# Fitting a minibinder to a HAD family hydrolase

How do you cover a surface that is greasy in some places and charged in others? Hydrocarbon side chains favor burial, while charges and backbone groups need water or a polar partner. Our site, on a HAD family hydrolase from Pseudomonadaceae, puts both kinds of chemistry close together, and one 87-residue minibinder has to accommodate them.

Here is the target: MTIKLITFDLDDTLWDTAPVIVSAEATLRQWLTEHAPNLGGVPVEHLWTIRERVLLAQPNLKHRISALRRQVLFHALEEAGYDHAQANQLADQSFEVFLHARHQLEIFPEVQPTLEALANHFALGVVTNGNADVRRLGLADYFKFALCAEDMASPSRRPA

And here is the starting binder: MEVEEDVKKFEKFFKGRKIIKAVKIGGNYLVLVQDGDVYKAYLFIYNKKKKDYIFLLLSGFKSKDLKKAEEKFDEFAKEIEEILKKL

A model of the two together, with the target as the first chain:
Amino acid sequence: MTIKLITFDLDDTLWDTAPVIVSAEATLRQWLTEHAPNLGGVPVEHLWTIRERVLLAQPNLKHRISALRRQVLFHALEEAGYDHAQANQLADQSFEVFLHARHQLEIFPEVQPTLEALANHFALGVVTNGNADVRRLGLADYFKFALCAEDMASPSRRPA
Amino acid sequence: MEVEEDVKKFEKFFKGRKIIKAVKIGGNYLVLVQDGDVYKAYLFIYNKKKKDYIFLLLSGFKSKDLKKAEEKFDEFAKEIEEILKKL
């Protein structure tokens, strides 16, 4: 039996993830300093406390890293004194800042020639546990599908 | 029974998982790994900047039978060699 499909992870497969996430978190922190100053140097330890509280209340978020990060941002903003509507808006905006920044990455130079060579002979797909999106990276044309764990673990899927 | 020198190169990538075999393909490697009760294949590409390997998961390769997994791996290694020898 001949293999006809190859699936790929993204993070730490096509690029180094740690420096990308460190840089994206720094970008997020700077944005929050400028647009949500009431947070005023909230320590990382406090954000972990909020994360633990969110997971206690909504355990299914453990498998939904984007939703989890957004919820932690929302609750941190409410604790800093922003009202519910403003905290929601700032959480959405700051999450998108993080999401955009985490896509500012350098793909390993050997990846593209390898994908091109394999795509001529195999169907390629993505299965990932993270929130990297091949469409944001200009890689979508190499892949027949992209499946993320968050979409599969969610009890309610987003409408098409 | 023989532990190949090439297998030892990749042990750091598979903490707690057993490497069954590794096949060299030019400057790259195809590696068969036991992950629990399934066997998976990984393609390792040498990254000159890092002076180390990066890897691609080939999860469409899953099998619970070692003999079947090795047969598929050997067939795939031959295919990959032809495709990747020009890189």

Every structure and binding outcome here is a computer prediction, and none has been measured.

On the target, a strand runs from K4 to F8, loops present T13, E106, F108 and F122, and a helical stretch runs from E110 to H121. The binder meets them with its third and fourth strands, the loop between them, and its second helix. We compare each variant with the baseline, meaning the best design so far.

## N47S

In silico, N47S should raise affinity for the target. At the end of the binder's third strand, N47 lies against target F108 and E110 and hydrogen-bonds to E110. Serine gives up the packing but keeps the hydrogen bond, so perhaps a small donor serves this glutamate with less crowding. Elsewhere, binder L58 reaches target F8, while several contacts disappear, including the salt bridge from binder K50 to target D16. S47 enters the baseline.

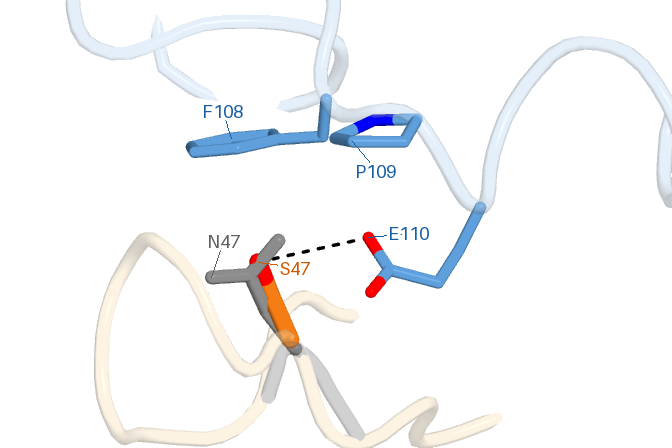
N47S beside target F108, P109 and E110, with the old side chain in gray, the new one in orange and target residues in blue. Dashes in these pictures mark polar contacts in a single prediction; the text counts only contacts that most of the models share.

## Y46E

Think of Y46E as a predicted downgrade to binding. Tyrosine and glutamate at this third-strand position both only graze target E110, so the contacts offer no explanation. A new negative charge near an acidic patch may be unwelcome, or the binder's own fold may miss the ring. We keep Y46.

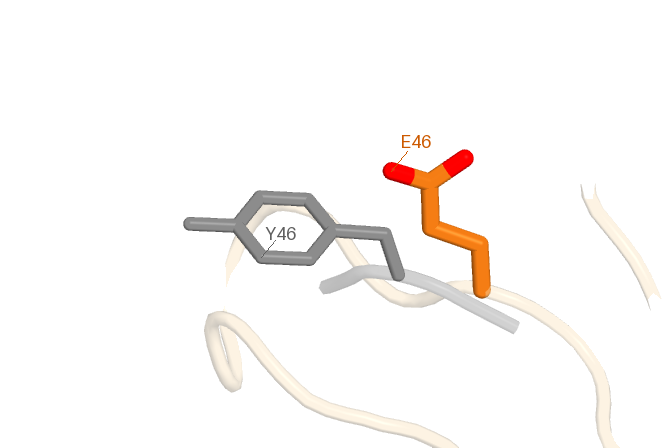
Y46E, with no target residue close enough to be drawn.

## G16K, I54Y and L57K

The combination of G16K, I54Y and L57K is expected to weaken binding. On the binder's fourth strand, I54 rests on target F108. Tyrosine keeps that contact, extends to target E110 and V111, and hydrogen-bonds to their backbone. Binder K57 brushes the target strand, as leucine does, and loop position 16 has no lasting target contact either way.

Notice that a richer set of contacts need not mean a better design. Binder L58 does lose target F8, but we cannot assign the cost to any one edit. The baseline stands.

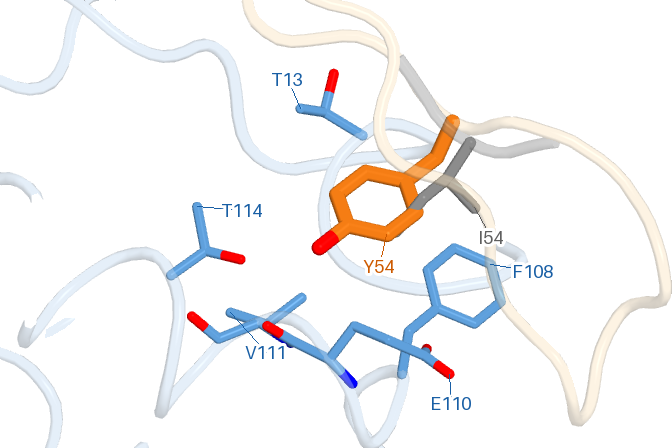
I54Y with target T13, F108, E110, V111 and T114.

## L58E

Should the binder carry L58E, its predicted affinity for the target will hold about steady. On the fourth strand, L58 lies against target I6 and F8. Glutamate loses that packing, but its backbone hydrogen-bonds to the backbone of target T7, as paired strands do. Binder I45 and L56 also pick up target V111, and L56 reaches T114. These gains may offset the lost hydrophobic contact. The baseline keeps leucine.

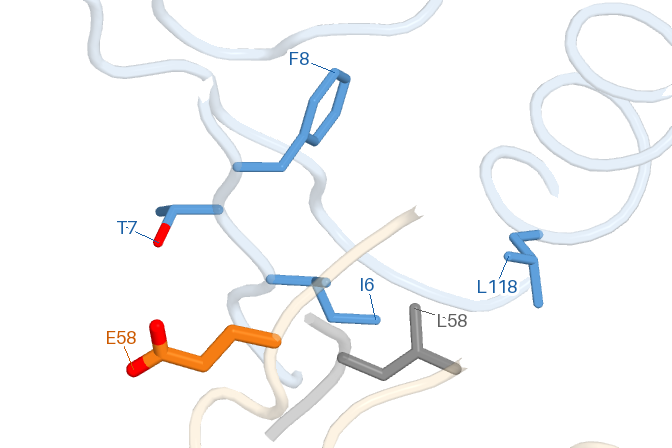
L58E with target I6, T7, F8 and L118.

## I54R, L57F, K72Q and E79N

Versus the baseline, the variant with I54R, L57F, K72Q and E79N is predicted to bind worse. Binder R54 stays on target F108 and adds a salt bridge to D16, though an exposed ion pair often earns little because water already satisfies both charges. Binder F57 only skims the target strand, and Q72 and N79, on the second helix, make glancing contact with the target's N terminus. Again binder L58 loses target F8. No single culprit emerges, and we keep none of these edits.

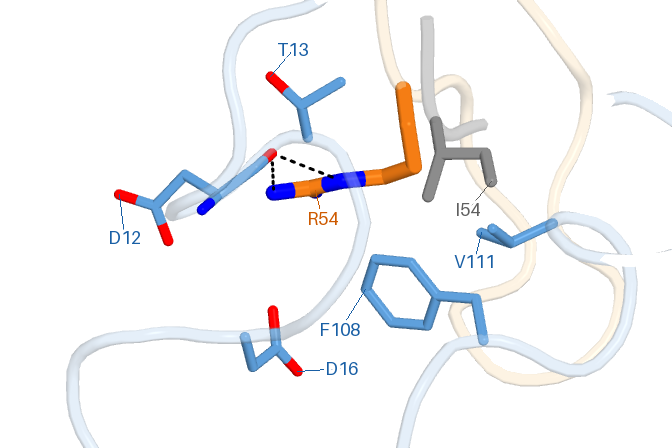
I54R with target D12, T13, D16, F108 and V111.

## F55L, L57G, G60M and E79D

In silico, F55L, L57G, G60M and E79D together should raise affinity for the target. The edited residues themselves do little at the interface. Binder L55 grazes target T13, G57 stays in light contact with the target strand, and M60, in the following loop, has no stable partner. Position 79 moves from brushing target F122 to resting on target M1.

Look at the neighbors, though. Binder L56 gains target V111 and T114, and I45 trades T114 for V111. Binder L58 leaves target I6 and F8 and now has backbone hydrogen bonding to T7. Removing the side chain at 57 may let the strands settle differently, although no variant isolates that edit. All four enter the baseline.

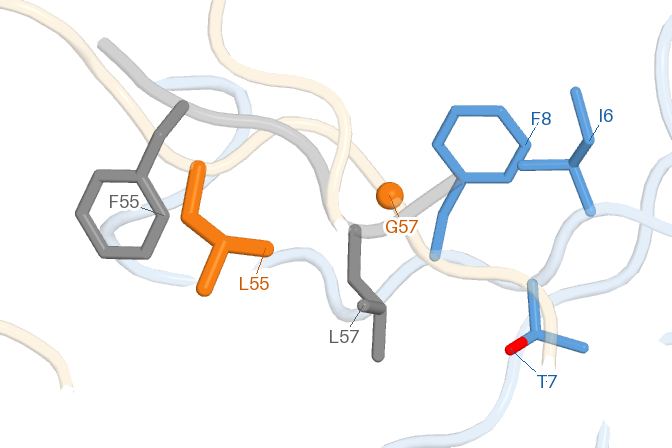
L57G and F55L with target I6, T7 and F8.

## K48R, I54Y and G57K

Think of K48R, I54Y and G57K as a large predicted downgrade to binding. In the binder's loop, R48 preserves the backbone hydrogen bond to target E110. Y54 contacts only target F108, just as isoleucine does, and K57 scarcely meets the target strand.

Around them, binder I45 and L56 lose target V111, and binder S59 loses its hydrogen bond to the backbone of target L5. A long, charged side chain at 57 may disturb the fit between strands, but it again comes with Y54, so we cannot separate the two. The baseline is unchanged.

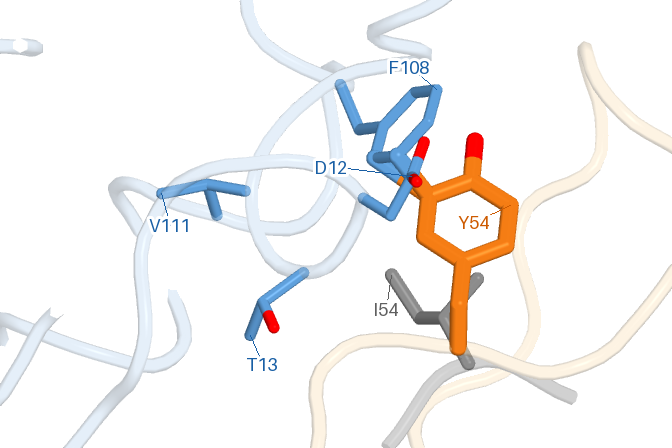
I54Y with target D12, T13, F108 and V111.

## L30V, L58H and D79E

The set L30V, L58H and D79E is expected to leave binding about as is. Binder H58 keeps the backbone pairing with target T7, adds further hydrogen bonding to it, and packs against T7, F8, D9 and V127. Binder E79 shifts from target M1 to F122, while position 30, on the second strand, stays away from the interface. Losses at target V111 and the L5 backbone may cancel whatever histidine adds. We carry nothing forward.

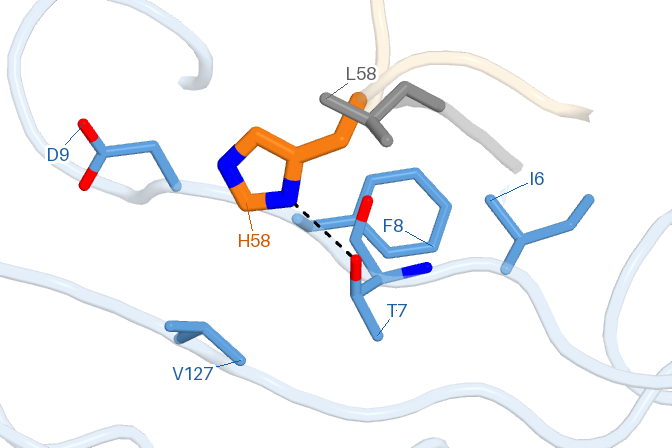
L58H with target I6, T7, F8, D9 and V127.

## F10M, I45L, L58E and D79E

Should the binder carry F10M, I45L, L58E and D79E, its modelled affinity will stay roughly level. On the third strand, L45 holds target E110 and swaps V111 for T114, a modest shift for a leucine replacing its isomer. Binder E58 retains the backbone pairing with target T7, which suggests that this position can accept quite different side chains. Binder E79 again moves to target F122, and position 10, in the first helix, has no steady partner on the target. The baseline stays.

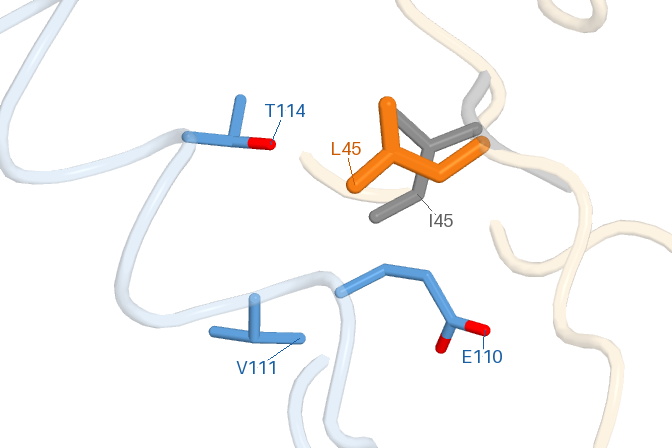
I45L with target E110, V111 and T114.

## K49Q, L56I, G57N and L58A

Versus the baseline, the variant with K49Q, L56I, G57N and L58A binds worse in the model. Binder K49 forms a salt bridge with target E106, whereas neutral glutamine simply rests on P109. Binder L56 spans target F8, V111 and T114, but isoleucine, which branches closer to the backbone, reaches only V111. Binder N57 gains packing on target I6 and F8, and A58 keeps the pairing with T7. The lost ion pair and the reduced coverage at 56 are both plausible costs. We drop all four edits.

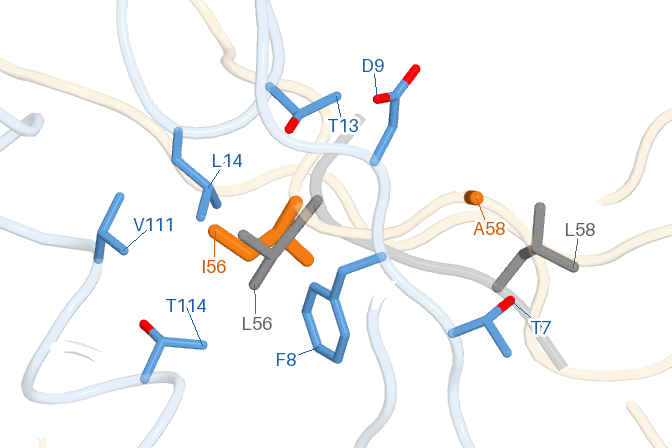
L56I and L58A with target T7, F8, D9, T13, L14, V111 and T114.

## M1G, L58E and S59Y

In silico, M1G, L58E and S59Y together should raise affinity for the target. At the end of the fourth strand, binder S59 hydrogen-bonds to the backbone of target L5. Tyrosine instead packs against target K4 and F122, where a ring suits both the lysine's hydrocarbon stem and the aromatic neighbor. Binder M60 now pairs with the L5 backbone and packs on target L5 and T7, while E58 stays paired with T7.

Binder position 1 makes no lasting contact, and L58E alone is about neutral on an earlier baseline. That makes Y59 the likeliest contributor, though it is never tested alone. All three enter the baseline.

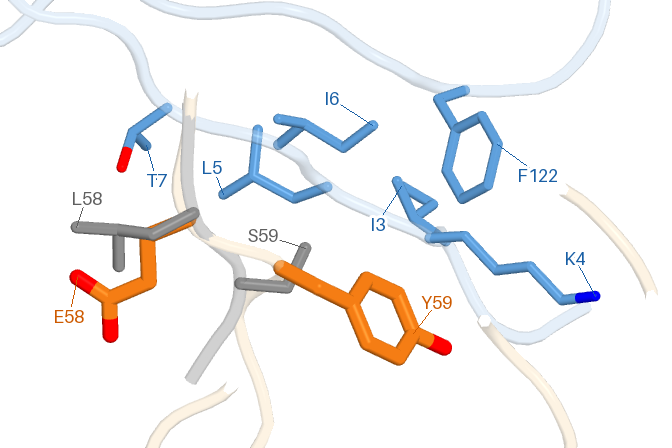
S59Y and L58E with target I3, K4, L5, I6, T7 and F122.

## K50N, E58R and I80E

Think of K50N, E58R and I80E as a severe downgrade to predicted binding. In the baseline, binder K50 lies on target F108, E58 pairs with T7, and I80, on the second helix, grazes L118. The variant cannot be placed on the target with any confidence, so we have no new contacts to read. A charge at 80 could disrupt a hydrophobic helix face, or arginine could exceed what 58 tolerates, but these are guesses. The baseline holds.

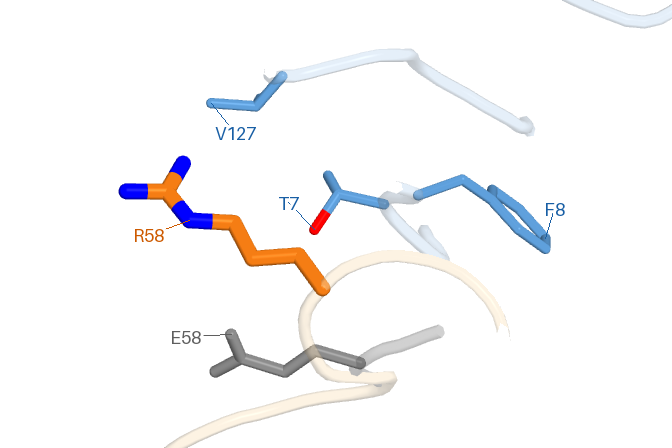
E58R, with the variant laid onto the earlier design's pose, beside target T7, F8 and V127.

## F76Y, I83W and L84I

The trio F76Y, I83W and L84I is expected to weaken binding sharply. All three sit on the binder's second helix and remain largely hydrophobic, yet each loses partners. Position 76 leaves target I6 and F122 for K4, which binder Y59 no longer contacts. W83 keeps target H121 and F122 but loses A117 and L118, and I84 keeps L118 but loses T114. This face appears to need the right shapes as well as greasy side chains. We retain the existing helix.

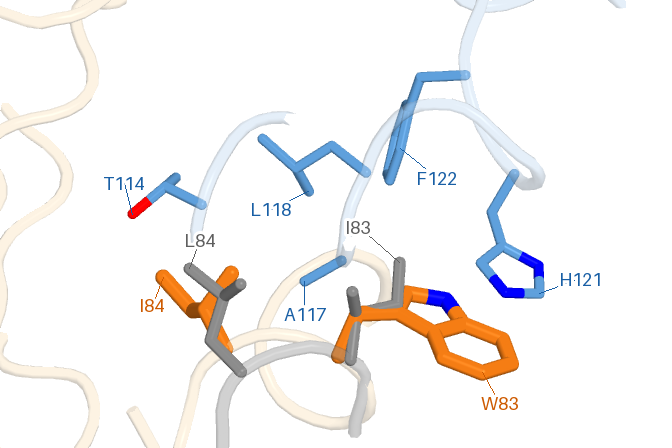
I83W and L84I with target T114, A117, L118, H121 and F122.

## K49M, G57Y and L87K

Should the binder carry K49M, G57Y and L87K, its computed affinity will fall steeply. Binder M49 lies along target E106, F108 and P109 but cannot form the salt bridge. At the binder's C terminus, L87 covers target P113 and T114, whereas lysine finds no steady contact.

Binder Y57 packs against target I6, F8 and L118, but M60 loses its pairing with target L5, and Y59 loses F122. The ring may wedge the strands apart, although the other two edits could share the blame. None is kept.

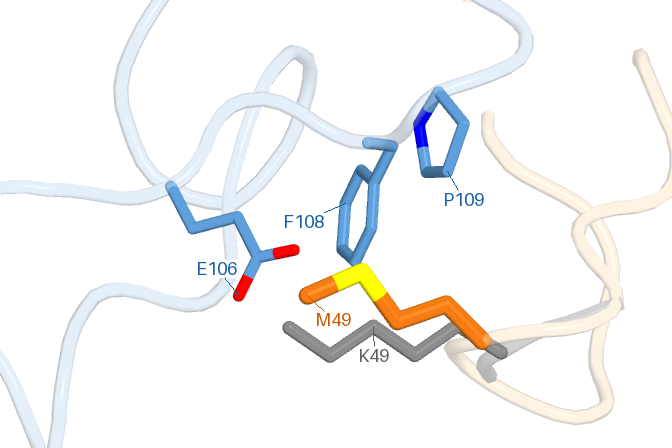
K49M with target E106, F108 and P109.

## Y46F

Versus the baseline, Y46F is predicted to bind about equally well. Either ring only brushes target E110, and binder K50 regains its salt bridge to target D16 without a clear benefit. Set beside Y46E, this suggests that the hydroxyl is dispensable and that the ring, or the absence of negative charge, matters more. Y46 stays.

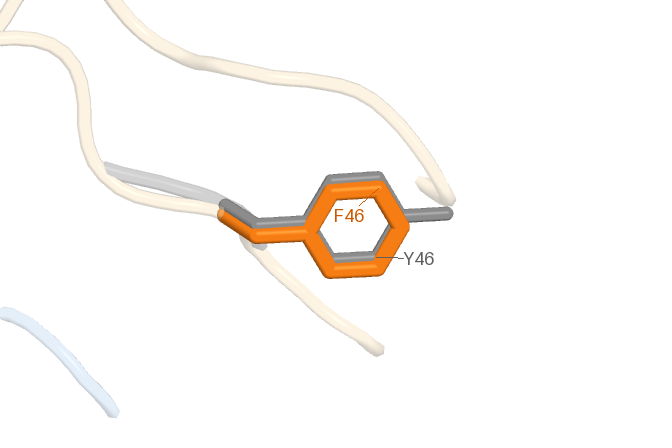
Y46F, with no target residue near enough to be shown.

## What this target wants

The best design carries M1G, N47S, F55L, L57G, L58E, S59Y, G60M and E79D. It is predicted to bind far better than the starting binder, and its modelled interface is a confident one.

Here is its sequence: GEVEEDVKKFEKFFKGRKIIKAVKIGGNYLVLVQDGDVYKAYLFIYSKKKKDYILLGEYMFKSKDLKKAEEKFDEFAKDIEEILKKL

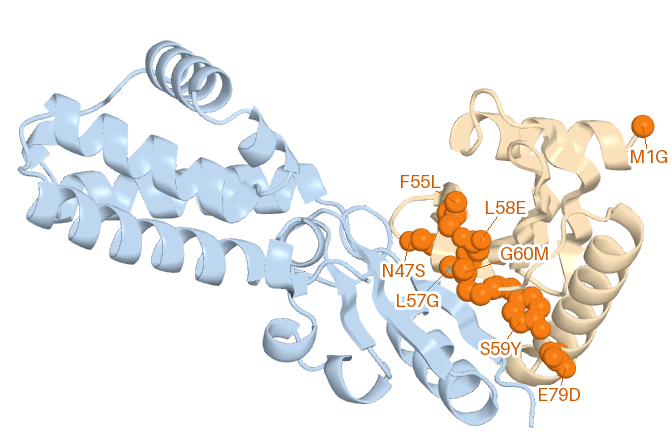
The whole final complex, with the target in pale blue, the binder in pale orange and side chains that differ from the start as orange spheres.

Along the target strand, the predictions favor backbone pairing, from binder 58 to target T7 and from binder M60 to target L5. Position 58 appears to accept leucine, glutamate or histidine. Beside it, the favored arrangement has glycine at 57 and an aromatic ring at 59 against target K4 and F122, with binder D79 forming a salt bridge to that lysine.

At the acidic patch, they favor a small hydrogen-bond donor at binder 47 for target E110, which the backbone of binder K48 also engages, and a positive charge at 49 for target E106. Binder K50 and I54 cover target F108, and L56 bridges target F8 and T114. On and around the target's helix, they favor closely fitted hydrophobic side chains: binder F76 on I6 and F122, I83 on A117, L118, H121 and F122, L84 on T114 and L118, and L87 on P113 and T114.

The predictions argue against glutamate at binder 46. With less certainty, because the edits come in groups, they also argue against larger side chains at 54, bulk at 57, loss of the charge at 49, and reshaping or charging the second helix's hydrophobic face. Throughout, they favor preserving the overall fit over adding contacts at any one residue.